Designing a nanobody against a bacterial glycosyl transferase family 28 protein

How does a binder grip a surface where acidic and basic side chains lie close to an exposed aromatic ring? Charged groups need polar partners or water, while the ring invites a nonpolar cover. That is the problem at this site on a bacterial glycosyl transferase family 28 C-terminal domain-containing protein. All structures and outcomes here are computed, and none has been checked by experiment.

Target: MIFVTVGTHEQPFNRLLLEVDRLIETEKIKEEVYMQTGFSTYIPKFCAFSPLIPFAKFMEMINKARIIITHGGPGSIMPVLYQNKVPIVVPRQKKFREHVDDHQVTFCRHLEYKGRILAVYEIEELEQKIINYDSLITKMKSTLYYPEKEQYLASIINNLEKHINKLFFQKFSSL

Starting nanobody: DVQLQASGGGSVQAGGSLRLSCVASQNIFSTNLAGWYRQVPGSQRERVALIYRETIKYAGSVEGRFTISRDNAKNSIYLQMNNLKPEDSAVYYCRALYGREYWGQGTQVTVSS

Structure prediction before any mutation:
Amino acid sequence: MIFVTVGTHEQPFNRLLLEVDRLIETEKIKEEVYMQTGFSTYIPKFCAFSPLIPFAKFMEMINKARIIITHGGPGSIMPVLYQNKVPIVVPRQKKFREHVDDHQVTFCRHLEYKGRILAVYEIEELEQKIINYDSLITKMKSTLYYPEKEQYLASIINNLEKHINKLFFQKFSSL
Amino acid sequence: DVQLQASGGGSVQAGGSLRLSCVASQNIFSTNLAGWYRQVPGSQRERVALIYRETIKYAGSVEGRFTISRDNAKNSIYLQMNNLKPEDSAVYYCRALYGREYWGQGTQVTVSS
């Protein structure tokens, strides 16, 4: 299965959701997809989705999925890398009004240079990364260990857990 | 594992009707993408109809003549085929996404002029 996550940033990330939904409809994706859509306004037509999911389910989806497609946020990328998986990363870009700046692009280029991720800057490239995923990750060193970042990642994961669970319970409590 | 079994094919004259059925070994059609496909020998399999929850799509060549439907109590999807034409002759397959792609064995539809 494929897990898509766009994080919890308030600006929409419709560019990613639209393209993945199109790839399901056109049968370029031939497996089940689940999307965490955040605050995006596009409603997926061909797969299951939720705006928010609890942290425990987020980690479960990362473990279960064959392919993780994520935005360029460290909180979403680092859990994938720590499970020795190679995410497809589509960084949010200012020019698409997906974020206030291009800090995700800068971070994504850094991880791409280190051979840790499959980066997608133009959404048209996503199809080929999905279709060729198994061959692409075979050519890469997928083992990731950051000893000096273990404390930093533990802090990020703990803060992500608190943030996701707070948003989840606030949303479903008000329903 | 999921098993899909397609049935209801047969021979009809042009302008006739057939109803295809696809039964799943477990309840998957309520929450999973499914569809009907057809294949003529020597050609690639083509999509005829797709259903996911409230979303339905048809191939242009069958729109207005074919109707896909679902019965969750019977673990089944259907294809009602009206005003059949000789070019509709093919083996018809059902498909479902349940983690991965699953296919039925197919059912032959033959439309004579």

Numbering is sequential along each chain, not by an antibody scheme. In the starting model, binder Leu33, Leu50, Tyr52, Thr55 and Lys57 surround target Phe46. Framework Tyr37 and Arg47 meet target glutamates, and CDR3 lies along target Lys30 to Glu32. Each variant is made from, and compared with, the incumbent, the best design so far.

1. Q: What happens on changing tyrosine 52 to phenylalanine and threonine 55 to isoleucine, both in CDR2? A: The variant ranks far better and becomes the incumbent. Phe52 still rests against target Lys45, Phe46 and Cys47 but gives up tyrosine's hydrogen bonds to the Cys47 and Ala48 backbone. Ile55, like threonine, contacts target Phe46. A less polar cover probably suits that ring, though neither mutation can be credited separately.

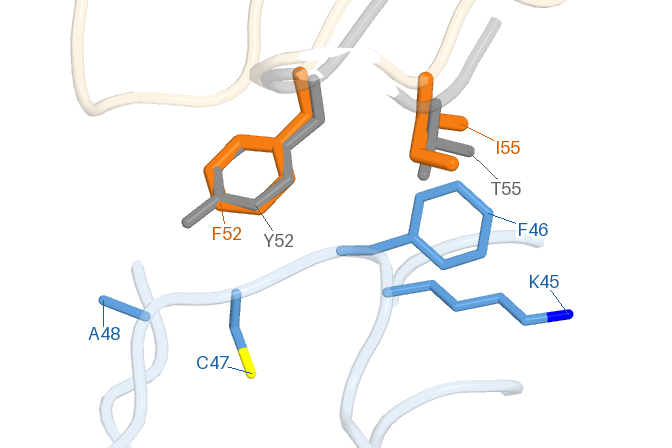
Tyrosine 52 to phenylalanine and threonine 55 to isoleucine, with old side chains gray, new ones orange and target Lys45 to Ala48 blue. Throughout, dashed lines are the polar contacts of just the one model drawn; some don't hold up in repeat predictions, and the text doesn't count them.

2. Q: How does leucine 97 to arginine, in CDR3, fare? A: It is far inferior by the score. Leu97 lies against target Lys30 and Glu31, whereas the variant cannot be placed reliably. Arginine could in principle pair with the glutamate, but its length, or its charge near the lysine, may interfere.

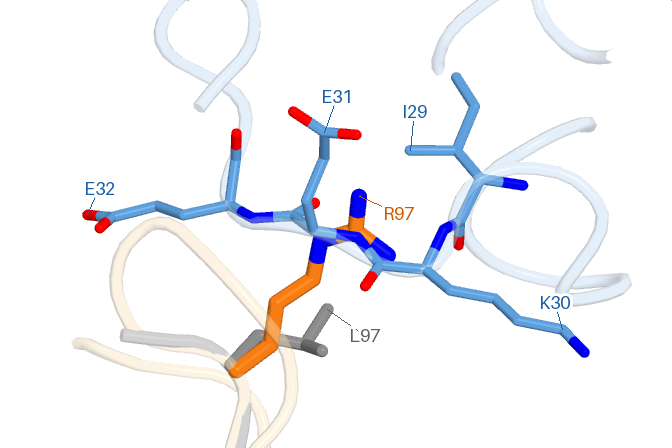
Leucine 97 to arginine, overlaid on the incumbent's pose beside target Ile29 to Glu32.

3. Q: What about leucine 33 to phenylalanine in CDR1, with arginine 53 to histidine in CDR2? A: This pair ranks far worse. In the incumbent, Leu33 contacts target Phe46 and Arg53 grazes target Ala48. No dependable binding arrangement emerges for the variant, and either mutation could be responsible.

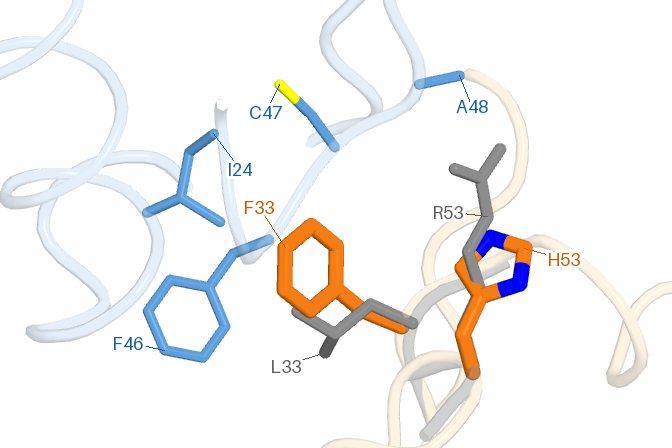
Leucine 33 to phenylalanine and arginine 53 to histidine, overlaid on the incumbent's pose near target Ile24, Phe46 and Ala48.

4. Q: And leucine 33 to phenylalanine alone? A: It too ranks far worse, so this mutation is damaging without any help from histidine. The modelled position is again uncertain. A rigid ring may not fit where leucine meets target Phe46.

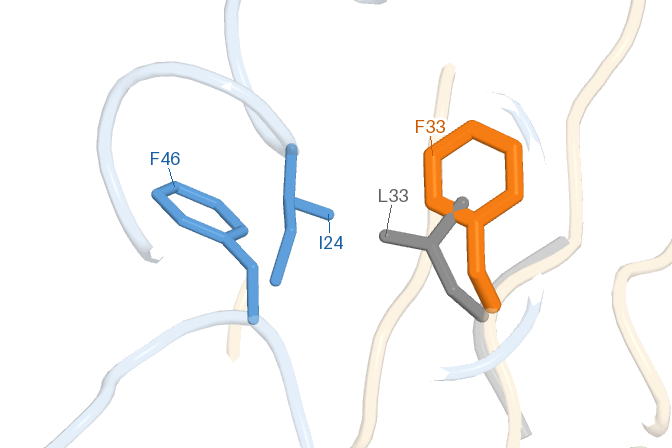
Leucine 33 to phenylalanine, overlaid on the incumbent's pose near target Ile24 and Phe46.

5. Q: What does leucine 50 to glutamine do in CDR2? A: The variant is inferior by the score. Leucine sits against target Phe46, but glutamine only brushes it, and binder Ile55 shifts its contact from Phe46 to target Lys45. A polar amide plausibly unsettles the nonpolar cluster around the ring.

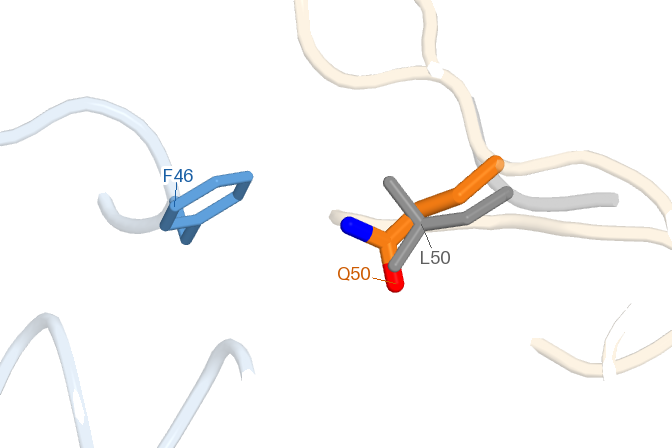
Leucine 50 to glutamine beside target Phe46.

6. Q: Where does glutamate 101 to tryptophan, in CDR3, rank? A: Far worse than the incumbent. Glu101 rests on target Lys30, while the variant has no trustworthy placement. Added bulk or the loss of negative charge near the lysine could contribute, although no salt bridge is modelled there.

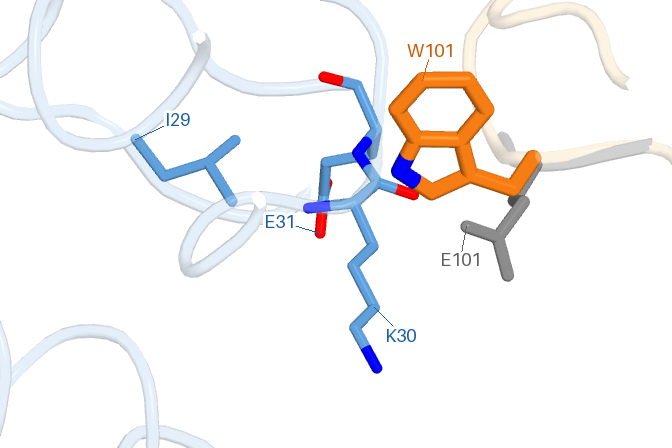
Glutamate 101 to tryptophan, overlaid on the incumbent's pose near target Ile29 to Glu31.

7. Q: How does leucine 33 to valine compare? A: By the score it is far inferior, and the complex is too uncertain to interpret. Shorter, beta-branched valine may not fill leucine's space near target Phe46. Since phenylalanine also fares poorly, shape seems to matter beyond hydrophobicity.

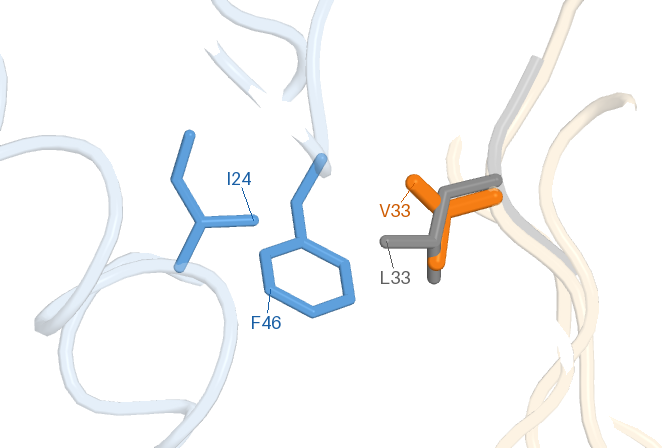
Leucine 33 to valine near target Ile24 and Phe46.

8. Q: What follows from glycine 99 to asparagine in CDR3? A: The design ranks far worse. In the incumbent, the Gly99 backbone hydrogen-bonds to the backbones of target Met1 and Glu32, with a further bond to Glu32. The variant finds no convincing orientation, perhaps because a side chain obstructs this close approach or restricts the loop's shape.

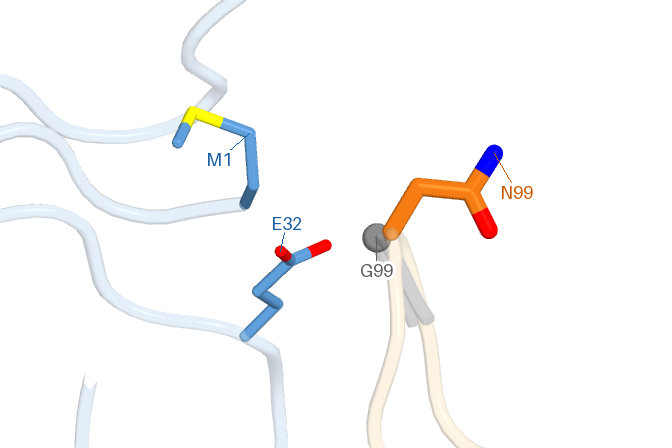
Glycine 99 to asparagine, overlaid on the incumbent's pose near target Met1 and Glu32.

9. Q: What is the effect of arginine 95 to leucine, also in CDR3? A: The result is far inferior by the score, with no reliable model of the complex. Arg95 only skims target Glu27, Ile29 and Lys30, so its contacts do not explain so large a drop.

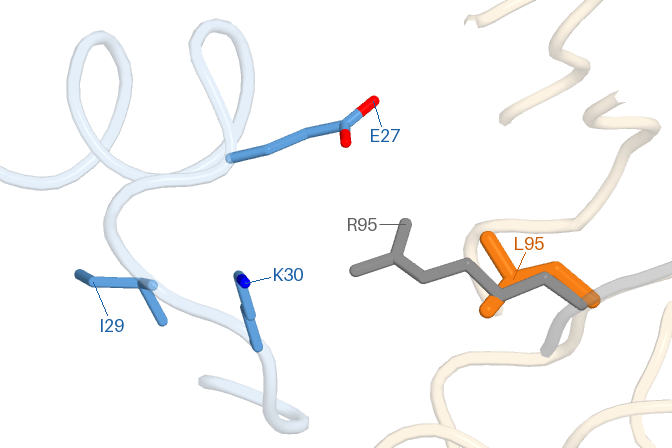
Arginine 95 to leucine, overlaid on the incumbent's pose near target Glu27, Ile29 and Lys30.

10. Q: How do leucine 50 to methionine and leucine 97 to asparagine perform together? A: They rank far worse. Leu50 contacts target Phe46 and Leu97 contacts target Lys30 and Glu31, but their replacements cannot be located with confidence. Lost nonpolar packing at 97 is one possible cause, though the two effects cannot be separated.

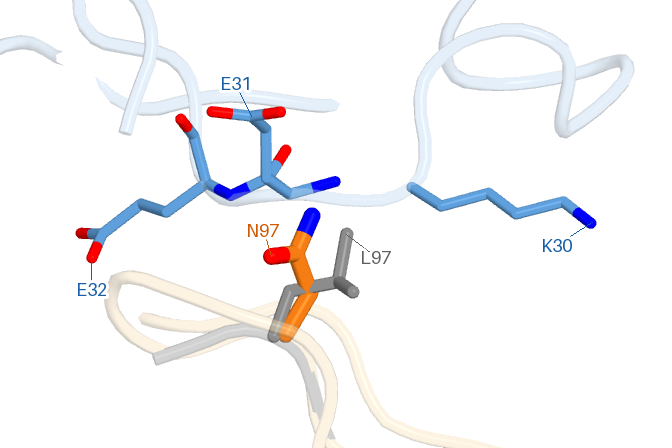
Leucine 97 to asparagine, overlaid on the incumbent's pose near target Lys30 to Glu32.

11. Q: What about glutamate 101 to aspartate? A: This variant is far inferior by the score, and its placement is doubtful. Aspartate keeps the charge but is one methylene shorter, suggesting that charge alone is insufficient and that glutamate's reach toward target Lys30 matters.

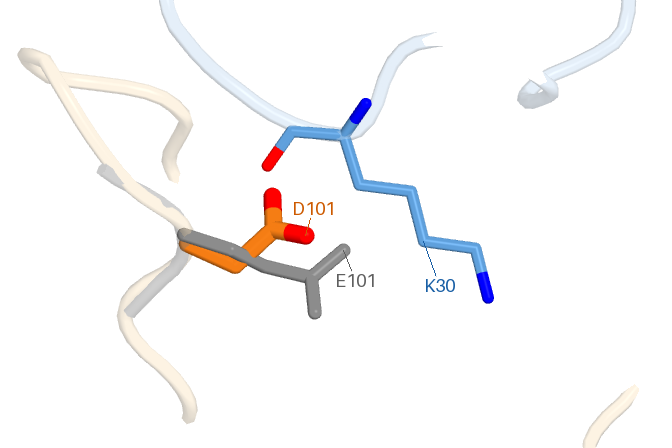
Glutamate 101 to aspartate, overlaid on the incumbent's pose near target Lys30.

12. Q: What comes of combining leucine 97 to arginine with glutamate 101 to arginine? A: The combination ranks far worse and yields no credible complex. Both original residues contact target Lys30, which two arginines might repel. Arg97 is already damaging alone, so the share of Arg101 is unknown.

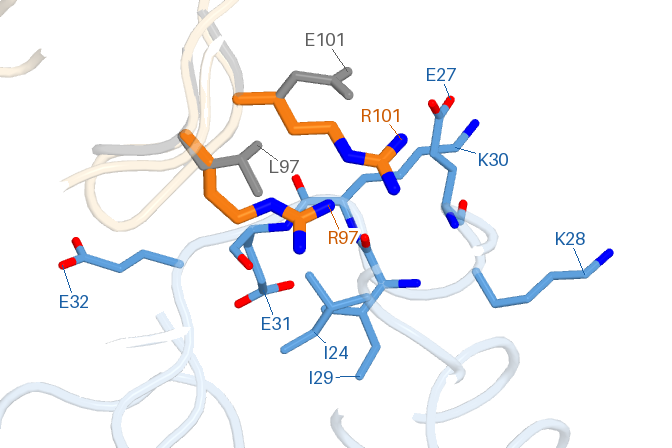
Leucine 97 to arginine and glutamate 101 to arginine, overlaid on the incumbent's pose near target Ile24 and Glu27 to Glu32.

13. Q: How does arginine 53 to alanine fare? A: It ranks far worse, leaving the binding geometry unresolved. Arg53 makes only glancing contact with target Ala48, which does not account for the result.

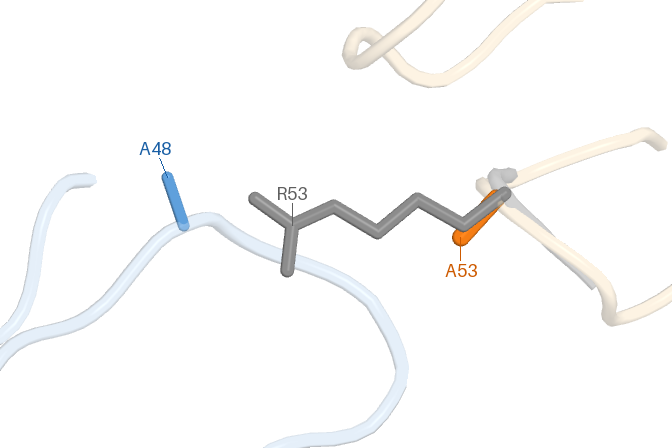
Arginine 53 to alanine, overlaid on the incumbent's pose near target Ala48.

14. Q: What happens with glutamate 101 to tyrosine? A: The score marks it as far inferior, and no firm prediction shows what replaces the contact with target Lys30. Together with tryptophan and aspartate, this suggests a preference for glutamate's combination of length and charge.

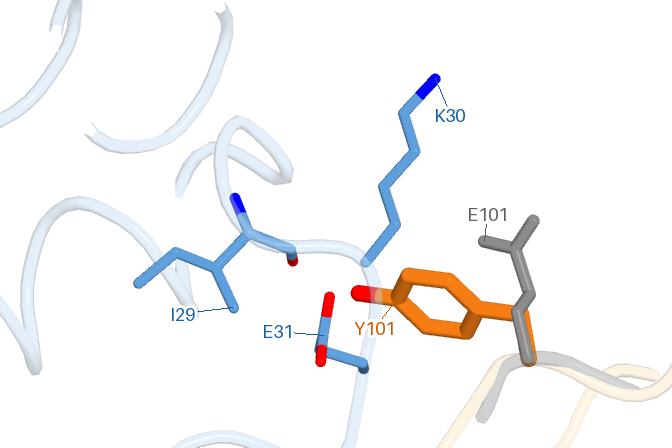
Glutamate 101 to tyrosine, overlaid on the incumbent's pose near target Ile29 to Glu31.

15. Q: How does leucine 50 to isoleucine compare? A: It is superior by the score and becomes the incumbent. Ile50 only grazes target Phe46, where leucine lies against it, and binder Leu33 also loses its packing on that ring, so the contacts do not explain the gain. Glutamine is similarly loose here yet ranks worse, which hints that nonpolar character matters more than close contact.

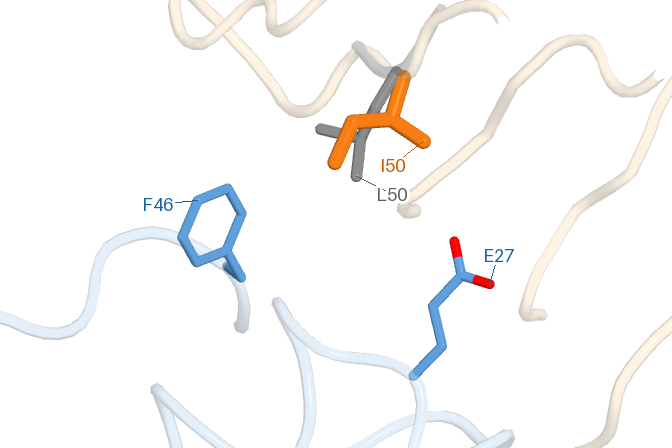
Leucine 50 to isoleucine near target Glu27 and Phe46.

The best design carries leucine 50 to isoleucine, tyrosine 52 to phenylalanine and threonine 55 to isoleucine. It ranks far better than the start, and its interface is predicted with confidence.

Final nanobody: DVQLQASGGGSVQAGGSLRLSCVASQNIFSTNLAGWYRQVPGSQRERVAIIFREIIKYAGSVEGRFTISRDNAKNSIYLQMNNLKPEDSAVYYCRALYGREYWGQGTQVTVSS

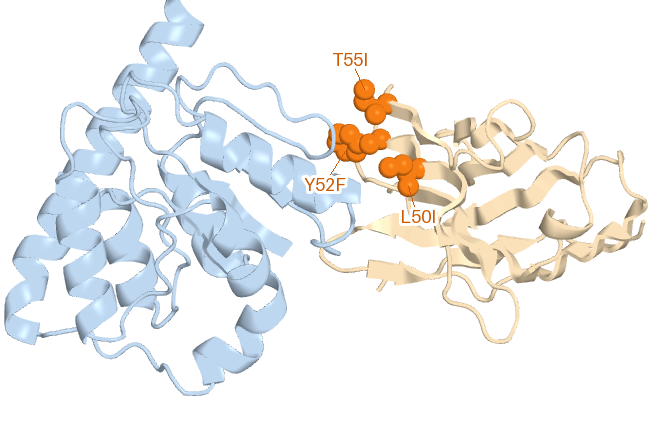
The final complex, with the target pale blue, the binder pale orange and side chains that differ from the start as orange spheres.

The predictions favor a nonpolar cover for target Phe46, formed by binder Phe52 and Ile55, with Lys57 also against the ring and Ile50 nearby. Along target Lys30 to Glu32, they favor leucine at binder position 97, glycine at 99 for backbone hydrogen bonding, and glutamate at 101. Binder Tyr37 hydrogen-bonds to target Glu27, and binder Arg47 forms salt bridges with target Glu25 and Glu27, though neither position is varied here.

The predictions disfavor glutamine at 50, phenylalanine or valine at 33, arginine at 97, asparagine at 99, and aromatic or shortened side chains at 101. They also favor keeping binder Arg53 and Arg95: a residue with little direct contact is not necessarily free to change.